The target is a Bacteroidota protein containing a type IV restriction endonuclease Mrr domain.

Its sequence, which may cover just one domain, is: MLNENNIVSLLAEHLKRNGYKINQALLTHQQGIDIIAESTKHMLYIEAKGETSSKEDSDRYGDPFNNSQIISHVSRAILASMKILHDKPAGSKTKAGIALPDTPPHRDLVEKVFNPIKTLGIKVFFVSDKNVVEQ

The starting design is an 80-residue minibinder: DDDDADDADIDDEGEDADLPLSPADRQMLREFRRMLRIFRRLSRHAGSPAARRRARRAYRVLRIVFRWARSWLREQAAAQ

In silico complex, binder last:
């Protein structure tokens, strides 16, 4: 199971291998956009969510999130992506993305809203120990 | 024209009053509504036609996500 810090680290390494320069990759204690990456074509701003708590002082540290928490996390990631697209200059130079654990609960939830959010240019990354899949 | 006709659930957060949501989830739905209102205003009043079209598309997408999120949270609370 992957917490948010794991998702950020794995995705950042994937993006480096795929030609991005990583401008920012935040850990749990830091505020801001989780990953900021740059290619020759655009800036990519990514919100990441894990499947377990990464806060050490949480009663739930290390415990997997239940379905209600997963729904809330996916919804917050989408909202954050849309705020980024609103706040950044219009045009093709800005892309937003969400990064989620590669598990059936996350895939099934995103499937229902994937086509709509794709029309806005929001990228979706599913992250596991072994690979990263972009939808 | 009638694209906004069924938006009472967006415009009235009192529609959520009987849902057994956590305070954090209620705040999230309020933030959704705030962004929905911003995109709707831009879809009508942004300075260029391209900006208005982008805002209308963003509004429609966020409306789908909002309704999906709210409906799913309601169903999870009912299953508890």
């Amino acid at each position: 199971m992957l917490n948010e810090n794991n998702i950020v680290s794995l995705l950042a390494e994937h993006l480096k291998r795929n030609g991005y320069k990583i401008n920012q990759a935040l850990l749990t204690h830091q505020q801001g956009i989780d990953i900021i990456a740059e290619s020759t074509k655009h800036m990519l701003y990514i919100e990441a969510k894990g499947e377990t708590s990464s806060k050490e002082d949480s009663d739930r540290y290390g415990d997997p999130f239940n379905n209600s928490q997963i729904i809330s996390h996916v919804s917050r990631a989408i909202l954050a992506s849309m705020k980024i697209l609103h706040d950044k200059p219009a045009g093709s130079k800005t892309k937003a993305g969400i990064a989620l654990p590669d598990t059936p609960p996350h895939r099934d939830l995103v499937e229902k809203v994937f086509n709509p959010i794709k029309t806005l240019g929001i990228k979706v990354f599913f992250v596991s120990d072994k690979n990263v899949v972009e939808q | 024209d009638d694209d906004d006709a069924d938006d009472a659930d967006i415009d009235d957060e009192g529609e959520d009053a009987d849902l057994p949501l956590s305070p954090a989830d209620r705040q999230m739905l309020r933030e959704f509504r705030r962004m929905l209102r911003i995109f709707r205003r831009l879809s009508r009043h942004a300075g260029s036609p391209a900006a208005r079209r982008r805002a209308r598309r963003a509004y429609r997408v966020l409306r789908i996500v909002f309704r999906w999120a709210r409906s799913w949270l309601r169903e999870q609370a009912a299953a508890q």

The target's site is mostly helical. One stretch, from N67 to H86, mixes hydrophobic residues with polar and basic ones, and a second, from L109 to L120, is largely hydrophobic. The binder lays its helices 2 and 3 against them. All structures and binding effects described here are computed predictions, not laboratory measurements.

The first step puts F39M and Q76E on the binder, and predicted binding is flat. In helix 2, methionine keeps the phenylalanine's contact with target H86 but loses M82. In helix 3, glutamate rests against target S68 as glutamine did. The starting sequence remains the working design, the one each new mutation is made on.

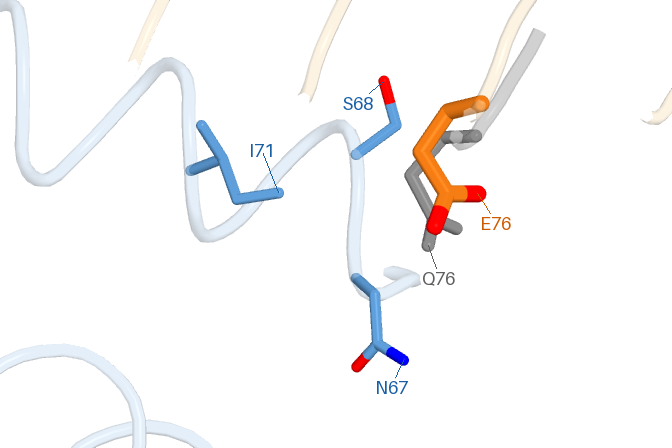
Q76E beside target N67, S68 and I71, with the old side chain gray, the new one orange and target residues blue. Throughout, dashed lines are the polar contacts of just the one model drawn; the text follows the consensus of the predictions, so the two can differ.

Swapped into the working design, F39S severely impairs predicted binding. The phenylalanine lies against target M82 and H86, whereas the serine variant cannot be placed reliably. Since methionine was tolerated, the position probably needs hydrophobic bulk, though not necessarily a ring.

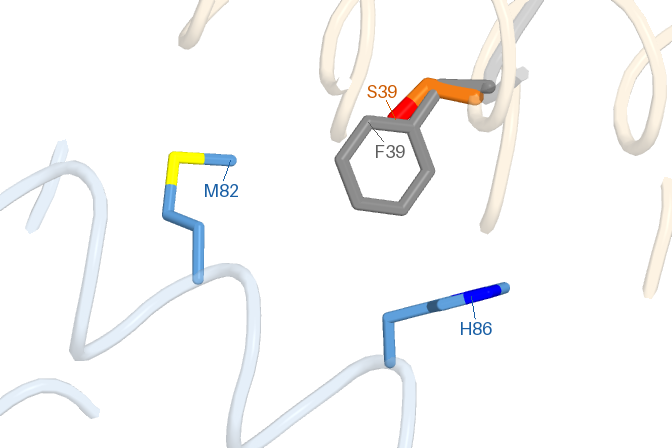
F39S, laid onto the earlier design's pose, with target M82 and H86.

The binder is next modified through D25H, and its predicted affinity falls sharply. On helix 2, the aspartate hydrogen-bonds to target S72 and forms a salt bridge with target R76. Histidine yields no trustworthy arrangement, plausibly because it is bulkier and lacks the negative charge.

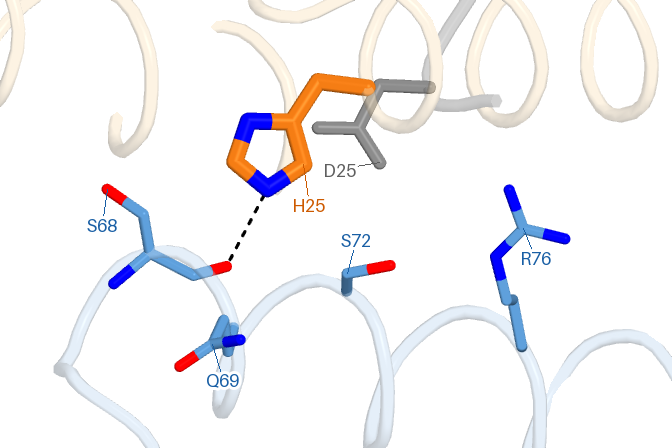
D25H near target S68, Q69, S72 and R76.

M28E and E31F are evaluated together, and the prediction is strongly unfavorable. In helix 2, M28 sits against target S75 and R76, while E31 pairs with target K83. The variant has no dependable pose. Charging a packing residue and removing a salt bridge could each hurt, and this step cannot separate them.

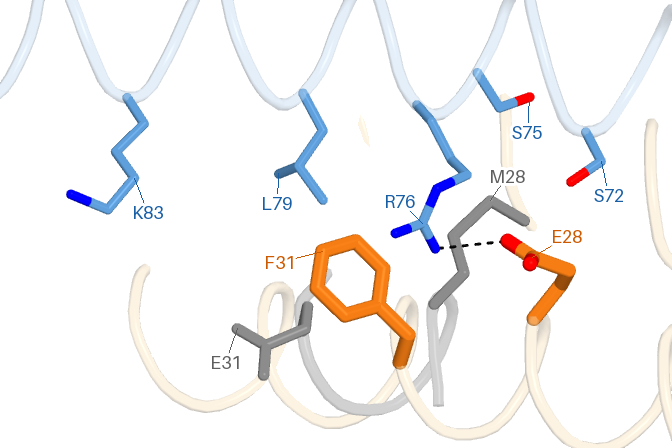
M28E and E31F with target S72, S75, R76, L79 and K83.

With D25W on the binder, predicted binding is far down. A large, neutral ring replaces the carboxylate that engaged target S72 and R76, and the binder's placement again becomes uncertain. Like histidine, tryptophan seems ill suited to this polar spot.

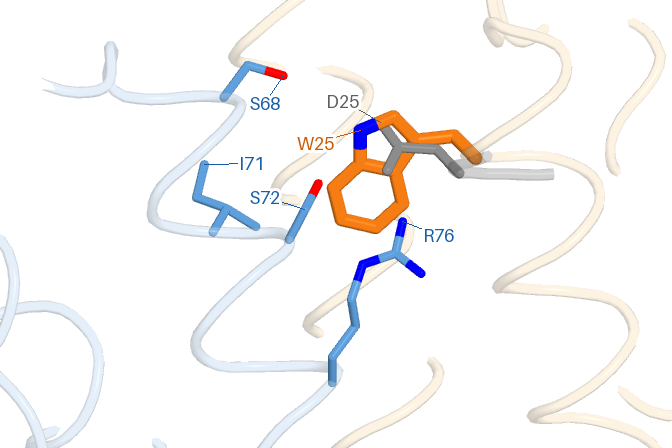
D25W, overlaid on the earlier design's pose, with target S68, I71, S72 and R76.

Introduced into helix 3, A58I boosts predicted binding. Alanine only grazes target M82 and L120, while isoleucine settles against L85 and L120, probably filling spare hydrophobic space. Binder R54 also gains a hydrogen bond to the target's L85 backbone, although binder F39 loses target M82. A58I joins the working design.

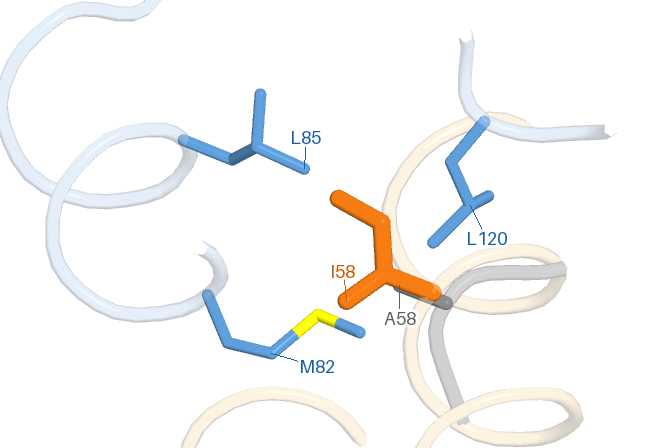
A58I among target M82, L85 and L120.

The binder then takes M28L and Q76E, and its expected affinity rises. Leucine stays against target R76 but gives up methionine's contact with S75. Glutamate reaches target N67, S68 and I71, where glutamine met only S68. Q76E previously came with a different partner, so neither mutation can be credited alone. Both are carried forward.

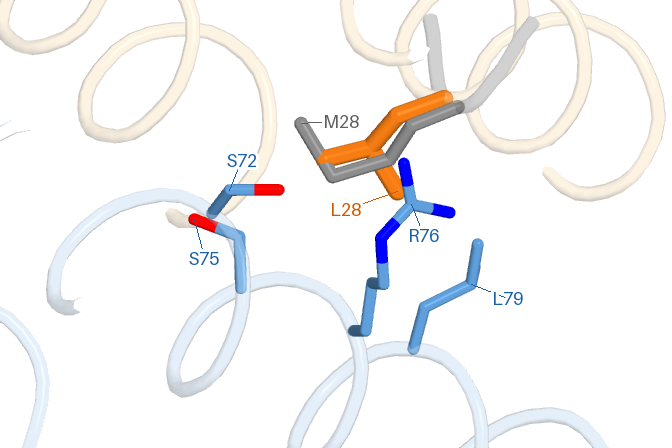
M28L with target S72, S75, R76 and L79.

For I64F, in helix 3, the computed verdict is neutral. The ring keeps isoleucine's contact with target P116 and adds V113, but binder W68 loses target S75 and I78. Gain and loss may cancel, and isoleucine stays.

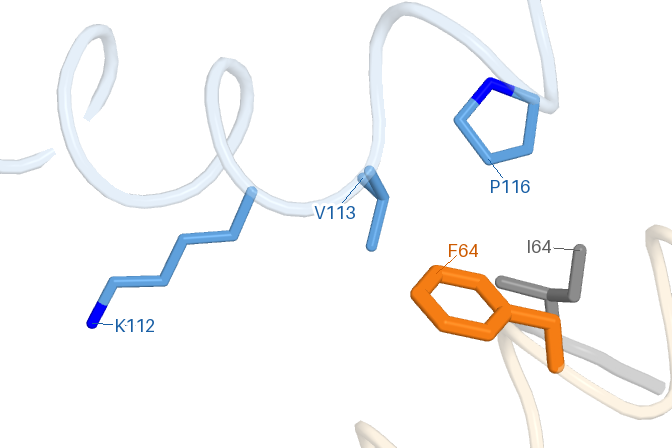
I64F next to target K112, V113 and P116.

With A24G and V65I on the binder, modelled binding is down. Glycine preserves the backbone hydrogen bond to target R76. Isoleucine keeps valine's contact with target I78 but loses V113, and binder E31 loses its salt bridge to target K83. Glycine may loosen helix 2, or isoleucine may crowd helix 3; neither is kept.

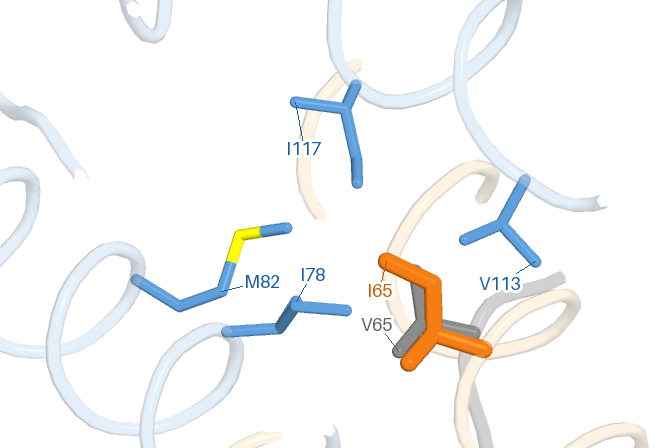
V65I with target I78, M82, V113 and I117.

Swapped into the working design, W72L improves predicted binding. This helix 3 tryptophan touches target I71 and L109, and leucine retains only I71. However, binder E31 gains a salt bridge to target R76, and binder E76 a hydrogen bond to target N67. The smaller side chain may let the helices seat better, and it is kept.

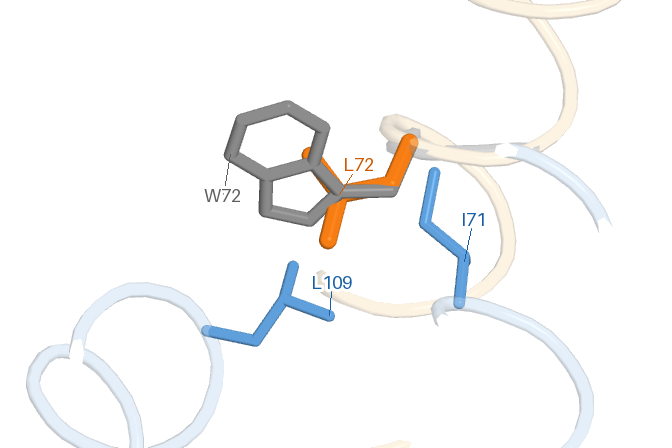
W72L beside target I71 and L109.

When the binder is modified through E31V, its predicted affinity drops steeply. Valine trades the salt bridge with target R76 for packing against L79. Binder M35 and I38 also lose target H86, and binder I58 loses target L85. Hydrophobic contact appears a poor substitute for charge pairing here.

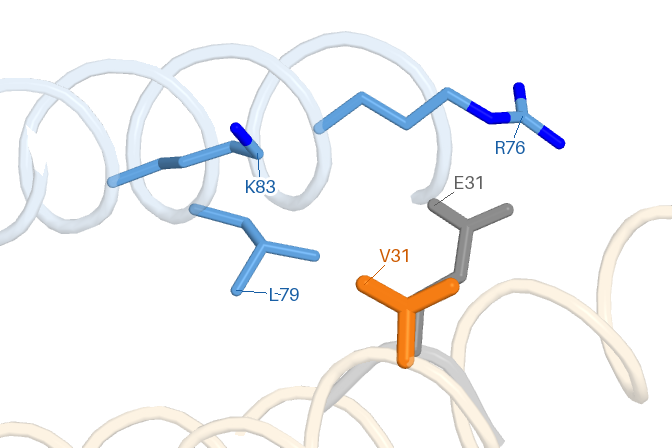
E31V with target R76, L79 and K83.

D25E is evaluated, and the predicted effect is neutral. The longer side chain moves its hydrogen bond from target S72 to S68. Set beside histidine and tryptophan, this suggests that an acidic group matters more than its exact partner. Aspartate stays.

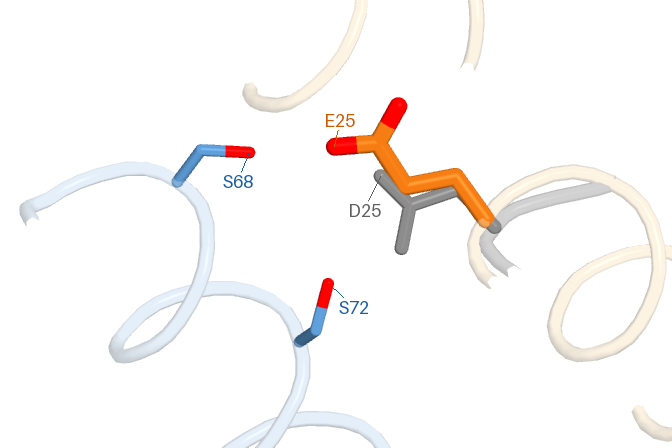
D25E near target S68 and S72.

With R57K and I64F on the binder, computed binding is about level. In helix 3, arginine only brushes target L120, whereas lysine lies against T119 and L120 and hydrogen-bonds to the T119 backbone. Phenylalanine again adds target V113. The contacts do not explain why these additions bring no gain, and neither is adopted.

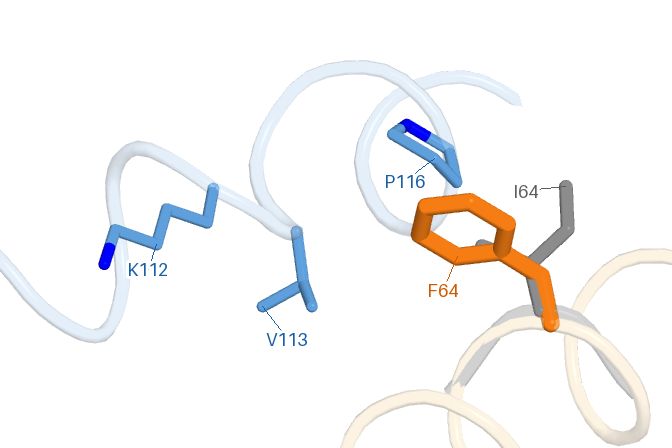
I64F alongside target K112, V113 and P116.

Placed in helix 2, M35N impairs predicted binding. Methionine spans target L79, K83 and H86, but the shorter, polar asparagine misses H86. Binder I38 loses that histidine too, and binder I58 loses target L85. Hydrophobic reach probably helps hold this end of the interface together.

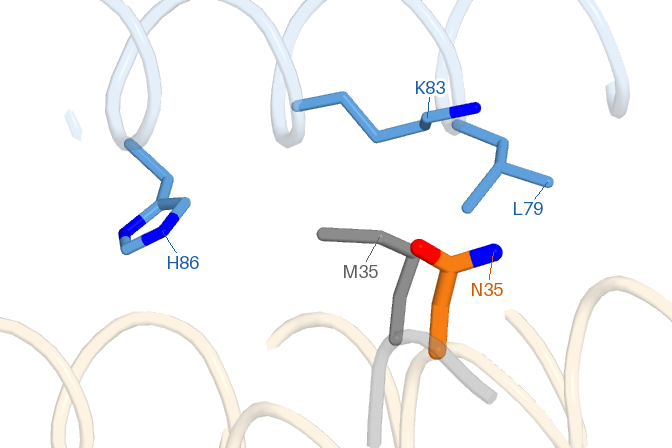
M35N with target L79, K83 and H86.

The binder next receives A24Q and R54V, and its expected affinity falls. Glutamine keeps the backbone hydrogen bond to target R76. In helix 3, arginine bonds to the target's L85 backbone and touches loop residue A90, while valine makes no lasting contact. That loss is the likelier cause, though A24Q cannot be excluded.

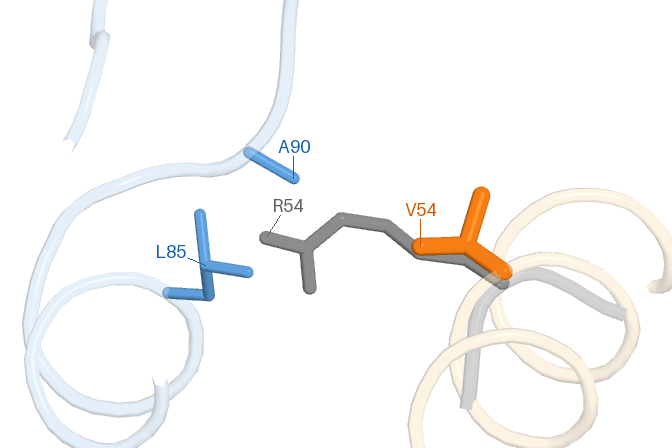
R54V near target L85 and A90.

For M35W, the prediction is neutral. Tryptophan covers target L79, K83 and H86 as methionine does, supporting the idea that a large hydrophobic residue suits this position. Binder I38 loses target H86 and binder E31 loses its bridge to target R76, so that bridge alone may not explain E31V. Methionine stays.

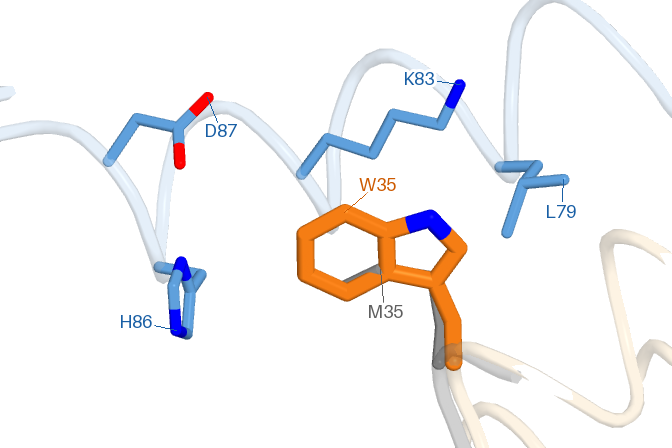
M35W with target L79, K83, H86 and D87.

With R54L and E76I on the binder, predicted binding is far down. Leucine loses arginine's hold on target L85 and A90. Isoleucine still touches target S68 and I71 but loses the hydrogen bond to N67, and binder I58 slips off target L85. Helix 3 seems to lose polar anchors toward both ends, though each mutation's share is unknown.

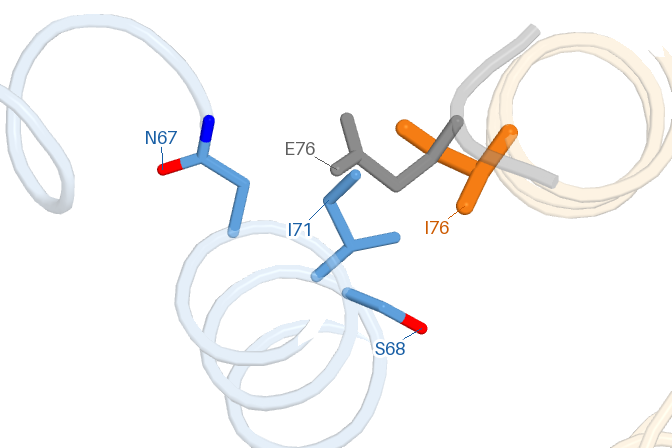
E76I beside target N67, S68 and I71.

Swapped in together, I58R and E76D leave predicted binding essentially unchanged. Like isoleucine, arginine lies against target L85 and L120, and it picks up the L85 backbone hydrogen bond that binder R54 loses. Aspartate keeps the bond to target N67 and adds one to S68. Similar anchoring probably explains the tie, and the working design stands.

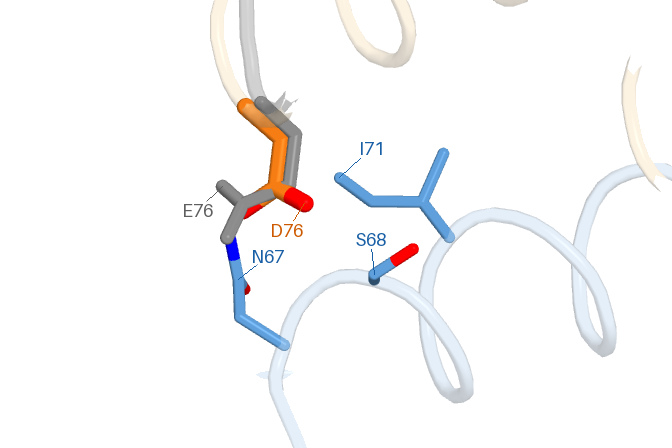
E76D with target N67, S68 and I71.

The best design overall carries M28L, A58I, W72L and Q76E, and is predicted to bind far better than the start, with a confidently modelled interface.

Its sequence is: DDDDADDADIDDEGEDADLPLSPADRQLLREFRRMLRIFRRLSRHAGSPAARRRARRIYRVLRIVFRWARSLLREEAAAQ

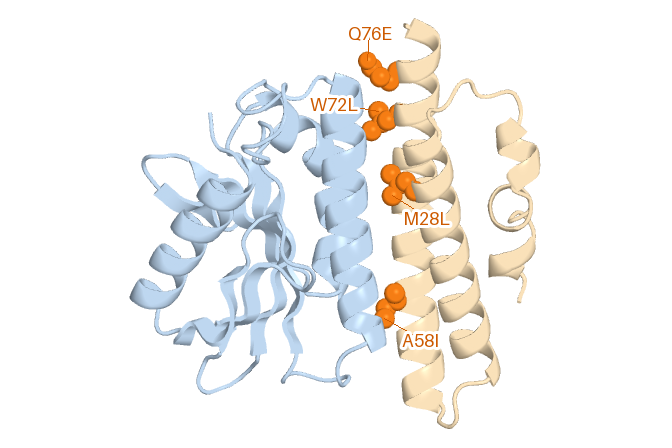
The whole final complex, with the target pale blue, the binder pale orange and side chains that differ from the start as orange spheres.

For this target, the predictions favor a hydrophobic two-helix face with polar anchors at its edges. On binder helix 2, that means leucine or methionine at 28 and large hydrophobic residues at 35 and 39, near target H86. It also means acidic residues at 25 and 31, near target S72 and R76.

On binder helix 3, they favor a side chain at 58 long enough to reach target L85 and L120, and leucine over tryptophan at 72. Binder V61, V65 and W68 cover the hydrophobic middle, though none was tested alone. The anchors appear to be an arginine bonding to the target's L85 backbone, supplied here by binder R54, and an acidic residue at binder position 76 bonding to target N67.

The predictions argue against rings at binder position 25, short polar residues at 35 or 39, and hydrophobic replacements at 31. On the evidence of paired mutations only, they also discourage hydrophobic residues at 54 and 76. Added contacts alone do not ensure better predicted binding.